# Binder design against a DUF2922 domain-containing protein from Globicatella

Target sequence: MAEVTTTNLELQIKNAAGKAKVVRVPEPSLGLDRVTTEKAAQDLIEANIFVDDSGDPYVTNVGARYVKRTVDEIYNVENEPAV

Starting binder sequence: NKRERFRKLFAKFFLLALKRERSEEEKREMKRLAREMSEIREELGDELPIDDEEDSFDIDGKKLTIRYDAKDGELVIEMN

The structures and outcomes described here were predicted by a structural model and have not been verified by measurement.

Candidate 1. Y68K, E74D, L75I and E78R together — predicted call: better. In the binder's second strand, Tyr68 had only grazed the target, whereas Lys68 formed a salt bridge with target Asp53. In the third strand, Ile75 kept the backbone hydrogen bonds to target Val22 and Arg24, while its side chain moved from target Val23 to Phe50. Asp74 preserved a salt bridge with target Arg24 and added packing on Val22, and Arg78 rested on target Pro26 as the glutamate had. No replacement could be credited alone, and all four were carried forward.

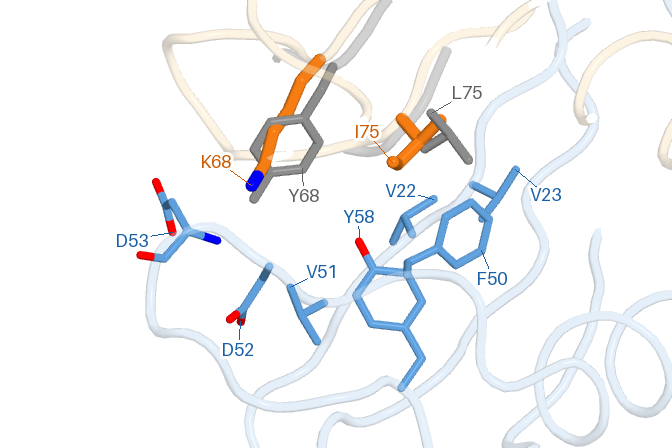
L75I and Y68K near target Val23, Phe50 and Asp53, with old side chains in gray, new ones in orange and target residues in blue. Dashes in these pictures mark polar contacts in a single prediction; the text counts only contacts that most of the models share.

Candidate 2. The effect of A17L on binding, judged against the best design so far, was a predicted improvement. Ala17, in the binder's first helix, had reached only target Ala40. Leucine extended to target Leu44 as well, although binder Phe10, Phe13 and Phe14 lost touch with that residue. The longer nonpolar side chain probably filled the space against the target helix more fully. Leu17 was kept.

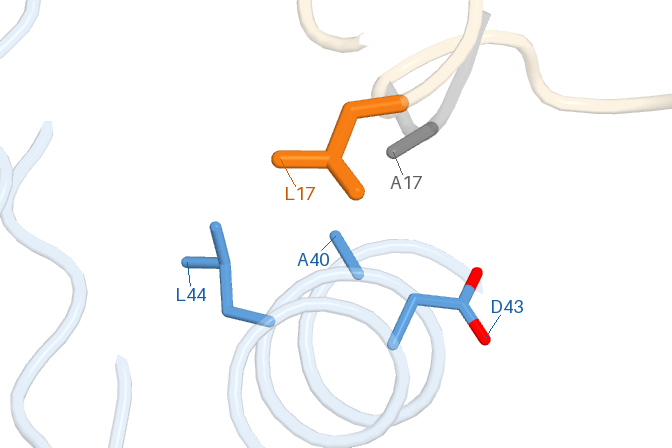
A17L beside target Ala40, Asp43 and Leu44.

Candidate 3. What was modeled in this case was S38R, and it appeared to leave binding essentially unaffected. Ser38, in the binder's second helix, had made little contact. Arginine hydrogen-bonded to the backbone of target Ala47 and lay against Asn48, but binder Phe13 and Met30 left target Asp43, and binder Leu17 left target Leu44. The gains and losses may have canceled, and the replacement was not adopted.

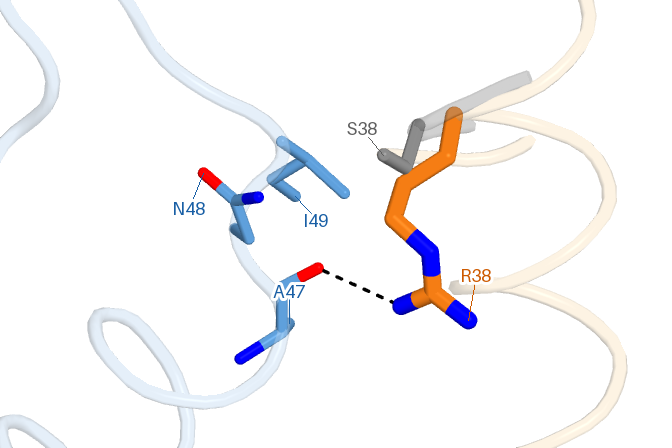
S38R beside target Ala47, Asn48 and Ile49.

Candidate 4. F13L — predicted call: worse. Phe13, in the binder's first helix, had lain across target Asp43 and Ala47. Leucine lost both contacts and only brushed target Ile49. It was still hydrophobic, so the likely deficit was the reach and broad face of the ring. Phe13 stayed.

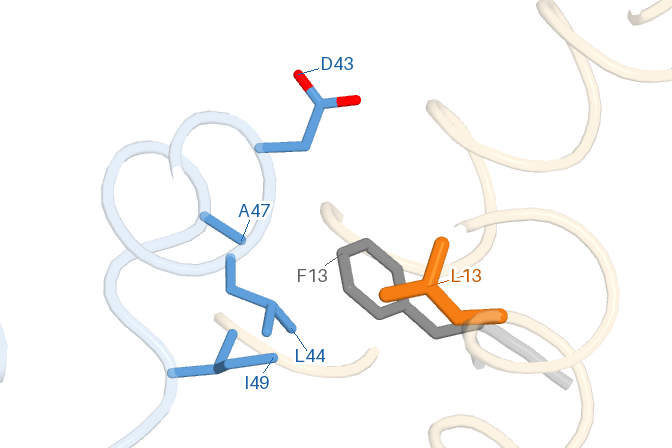
F13L with target Asp43, Leu44, Ala47 and Ile49.

Candidate 5. The predicted effect of F10Y, R41Y, D69N and I77F on binding was a large reduction. The model could not place this binder reliably, so its new contacts were unknown. Previously, binder Phe10 and Arg41 had packed on target Ile49, with Arg41 also touching target Val51 and hydrogen-bonding to the Asn48 backbone. Binder Asp69 and Ile77 had engaged target Arg24, by a salt bridge and through the backbone respectively. The loss could not be assigned to one replacement, and all were discarded.

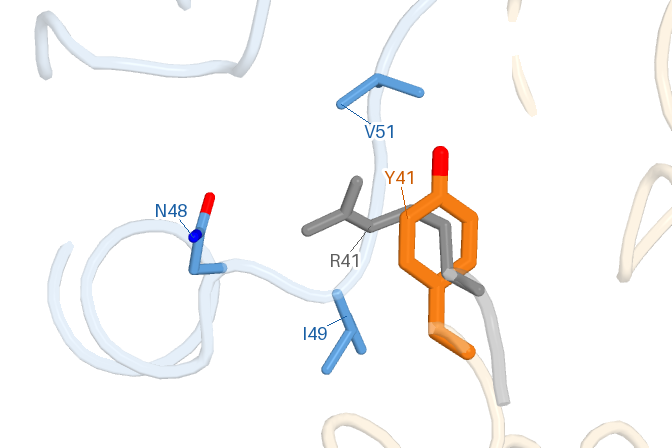
R41Y near target Asn48, Ile49 and Val51.

Candidate 6. F6W was modeled next, and it appeared to leave binding about the same. Phe6, early in the binder's first helix, had scarcely met target Ile49, while the larger tryptophan packed on both Ile49 and Phe50. Binder Phe13 and Met30 meanwhile lost contact with target Asp43, which may have offset the added packing. Phe6 was retained.

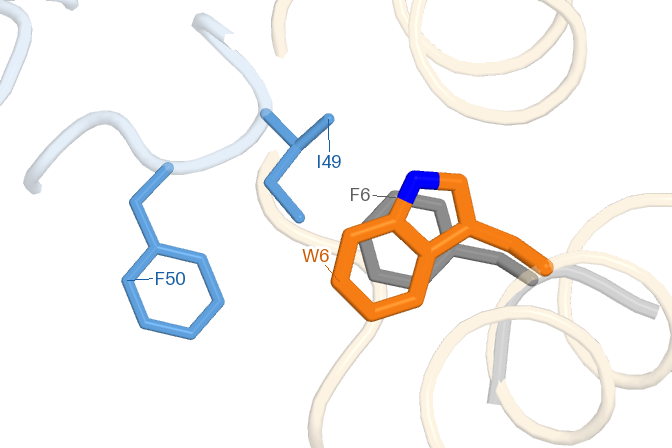
F6W beside target Ile49 and Phe50.

Candidate 7. F13L, S38A, R41I and R78E together — predicted call: far worse. No dependable complex emerged. The set removed the binder's Phe13 ring, already missed in candidate 4, and the Arg41 side chain, whose hydrogen bond to the target Asn48 backbone isoleucine could not reproduce. It also altered the lightly engaged Ser38 and reversed the binder's charge beside target Pro26. The share of each was unresolved, and none was kept.

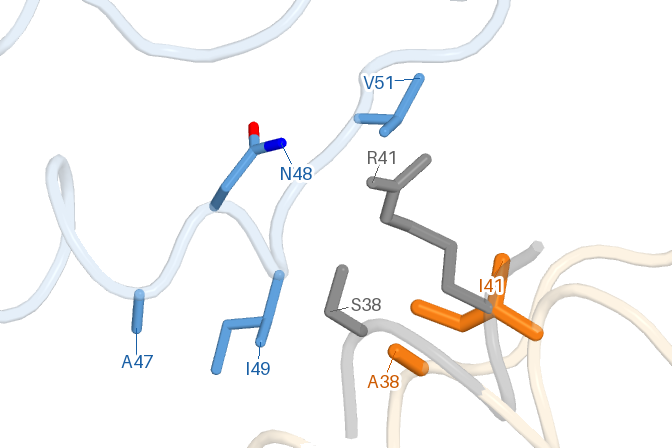
R41I and S38A near target Ala47, Asn48, Ile49 and Val51.

Candidate 8. The effect of L17Y on binding, relative to the best design so far, was a steep predicted reduction. Binder Leu17 had fitted against target Ala40 and Leu44, but with tyrosine the model found no convincing arrangement. Since leucine had also outperformed alanine, the site seemed to suit a medium-sized aliphatic group, with a rigid, hydroxyl-bearing ring probably too bulky or too polar. Leu17 remained.

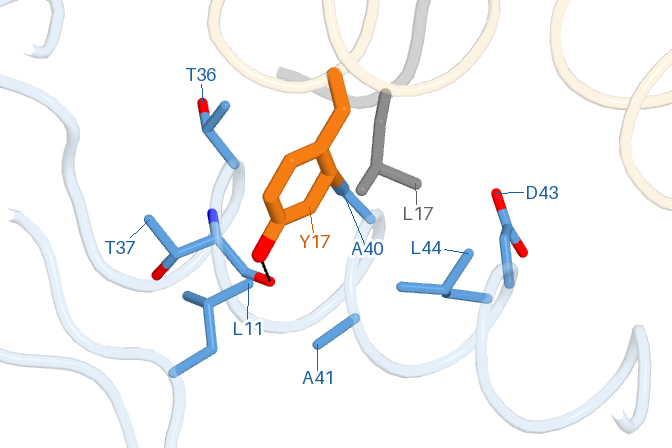
L17Y amid target Leu11, Thr36, Ala40, Asp43 and Leu44.

Candidate 9. What was modeled here was S38R with R67W and D69S, and the combination appeared to enhance binding. Binder Arg38 again engaged target Ala47 and Asn48, and binder Phe13 shifted from target Asp43 onto Leu44 and Ile49. In the binder's second strand, Arg67 had placed a positive charge near target Arg24. Trp67 removed that charge without making a lasting contact, while Ser69 gave up the aspartate's salt bridge to the same arginine. Because S38R alone had been neutral, the gain probably required at least one of the strand replacements, perhaps through relief of repulsion. All three were carried forward.

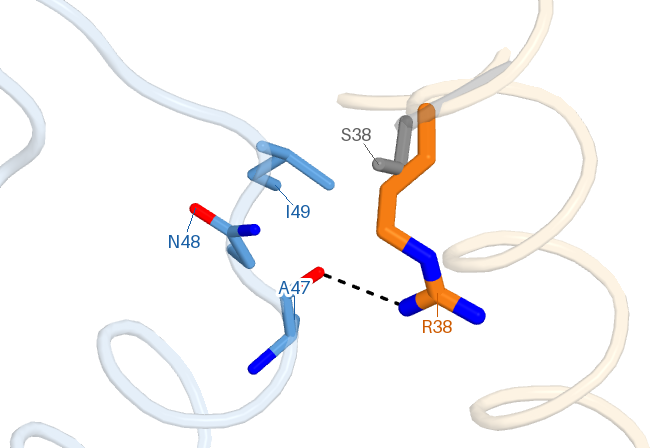
S38R next to target Ala47, Asn48 and Ile49.

Candidate 10. F10H — predicted call: far worse. Phe10, in the binder's first helix, had packed on target Ile49 and Phe50, and histidine held only Phe50. Binder Phe13 also lost target Leu44, and binder Ile75 lost target Phe50. A smaller, polar ring was probably a poor partner for this hydrophobic loop and may have unsettled the neighboring packing. Phe10 was kept.

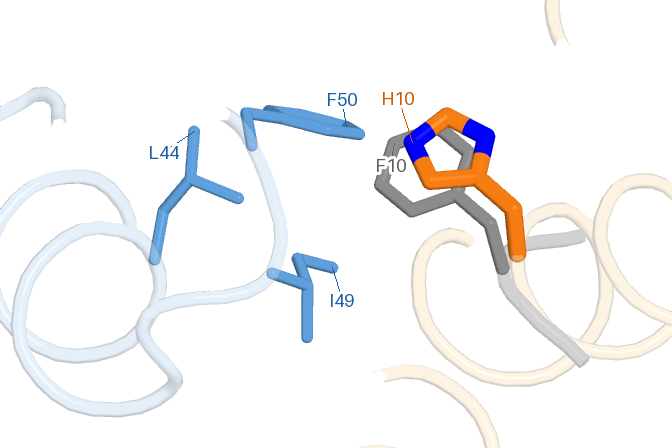
F10H with target Leu44, Ile49 and Phe50.

Candidate 11. The predicted effect of I77T on binding was a reduction. Both residues made the same backbone hydrogen bond from the binder's third strand to target Arg24, so the contacts did not explain the result. The more hydrophobic isoleucine may have supported the binder's own fold. It stayed in place.

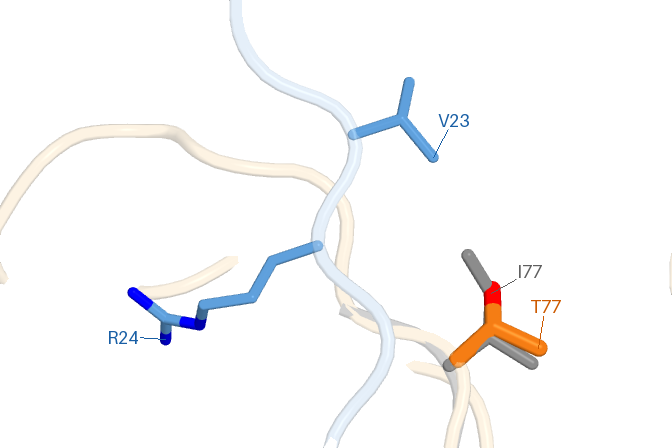
I77T alongside target Val23 and Arg24.

Candidate 12. F14V was the replacement modeled, and it appeared to impair binding. Phe14 had stretched from the binder's first helix to Val23 and Val25 in a target strand, whereas valine made no persistent contact. It was probably too short to span the gap, and β-branched residues also tend to suit helices poorly. A new salt bridge from binder Glu47 to target Lys21 did not compensate, and Phe14 remained.

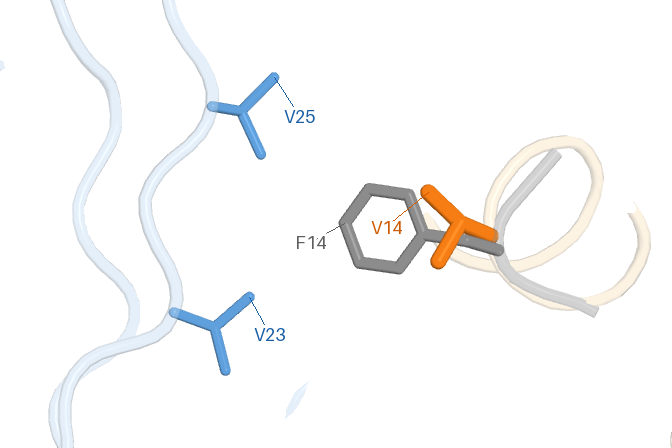
F14V opposite target Val23 and Val25.

Candidate 13. F13S — predicted call: worse. Binder Phe13 by then covered target Leu44, Ala47 and Ile49, and the small, polar serine held none of them. Binder Phe10 and Leu17 picked up contact with target Leu44, but this was evidently not enough. As with leucine, the result suggested that the position needed a large nonpolar surface, and Phe13 was retained.

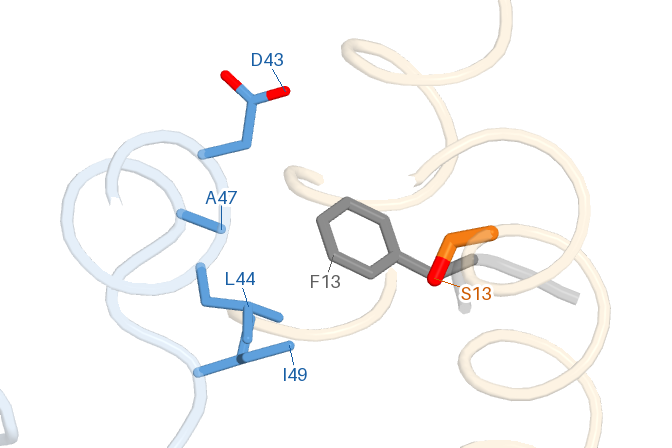
F13S facing target Asp43, Leu44, Ala47 and Ile49.

Candidate 14. The effect of I50V on binding, judged against the best design so far, was a large predicted reduction. Ile50, in a binder loop, had packed on target Phe50. Valine, just one carbon smaller, lost that contact, and binder Ile75 also parted from the ring. The salt bridge between binder Lys68 and target Asp53 disappeared too, suggesting that a small packing defect had spread to its surroundings. Ile50 stayed.

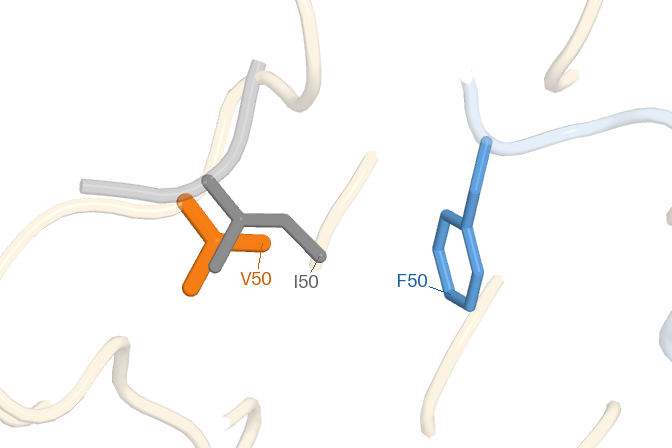
I50V beside target Phe50.

Candidate 15. What was modeled in this case was F13L with R22E and R38K, and the set appeared to impair binding. Binder Leu13 again only skimmed target Ile49, and binder Lys38 lost the arginine's hydrogen bond to the target Ala47 backbone. In a binder loop, Arg22 had paired with target Asp43 while lying near the like-charged Lys39. Glu22 merely exchanged these roles, pairing with Lys39 and lying near Asp43. F13L had been unfavorable alone, so the other two could not be judged separately. None was adopted.

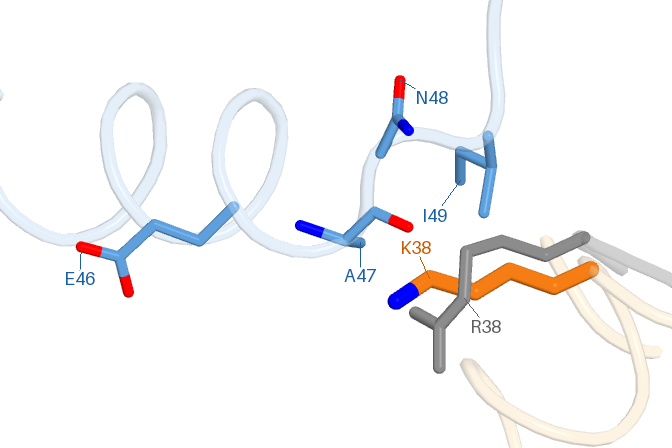
R38K near target Glu46, Ala47, Asn48 and Ile49.

Candidate 16. L18V — predicted call: worse. Leu18, in the binder's first helix, had reached Leu9 in a target strand. Valine lost that contact and came only marginally close to target Thr36. As at binder position 14, the shorter side chain probably could not bridge from helix to strand. Leu18 was kept.

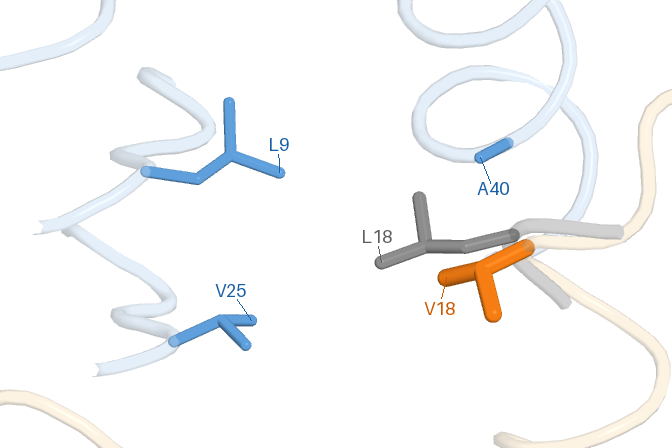
L18V with target Leu9, Val25 and Ala40.

Candidate 17. The predicted effect of D46G on binding was an improvement. Asp46, in a binder loop, had only fleeting contact with target Val51 and Gly55, and glycine likewise hardly met Val51. The contacts therefore offered no explanation. Glycine may have eased the loop's conformation, or removed a negative charge from the vicinity of an acidic target loop. It was carried forward.

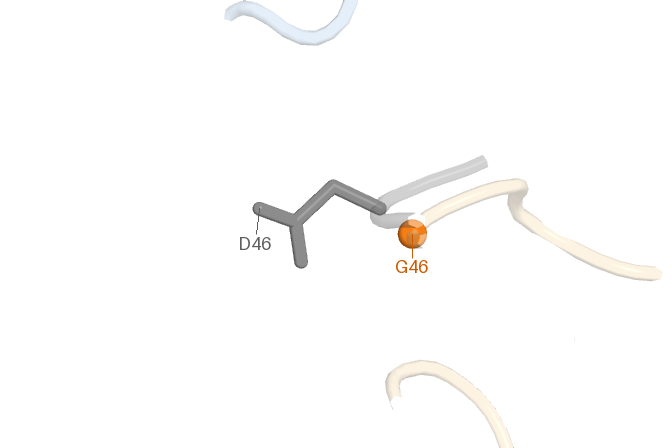
D46G, with no target residue close enough to be drawn.

Candidate 17 was the best design overall. It carried A17L, S38R, D46G, R67W, Y68K, D69S, E74D, L75I and E78R, had a confidently modeled interface and was predicted to bind far better than the starting design.

Final binder sequence: NKRERFRKLFAKFFLLLLKRERSEEEKREMKRLAREMREIREELGGELPIDDEEDSFDIDGKKLTIWKSAKDGDIVIRMN

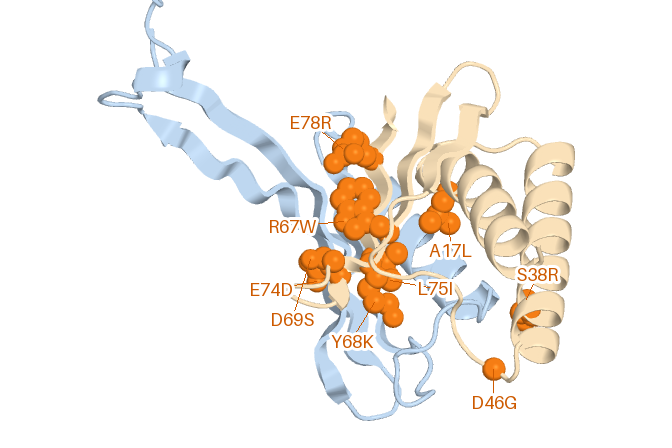
The final complex, with the target in pale blue, the binder in pale orange and side chains that differ from the start as orange spheres.

The predictions favored a binder that covered the target's nonpolar surface with closely fitted side chains. In the first helix, this meant phenylalanines at position 10 against target Ile49 and Phe50, at 13 against target Leu44, Ala47 and Ile49, and at 14 against target Val25. Leucines suited position 17 against target Ala40 and position 18 against target Leu9. Target Phe50 was also enclosed by binder Leu48, Ile50 and Ile75, with the full length of Ile50 appearing especially important.

Around this core, binder Ile75 and Ile77 paired through their backbones with the target strand at Val22 and Arg24, and binder Arg38 and Arg41 hydrogen-bonded to the target backbone from Ala47 to Ile49. The favored design also set binder Lys68 against target Asp53 and binder Asp74 against target Arg24, and had glycine at position 46, although only the glycine was tested alone among these three. The predictions argued against smaller or more polar residues at binder positions 10, 13, 14, 18, 50 and 77, against tyrosine at 17 and, more tentatively, against a positive charge near target Arg24. Added contacts at binder positions 6 and 38 brought no predicted gain by themselves.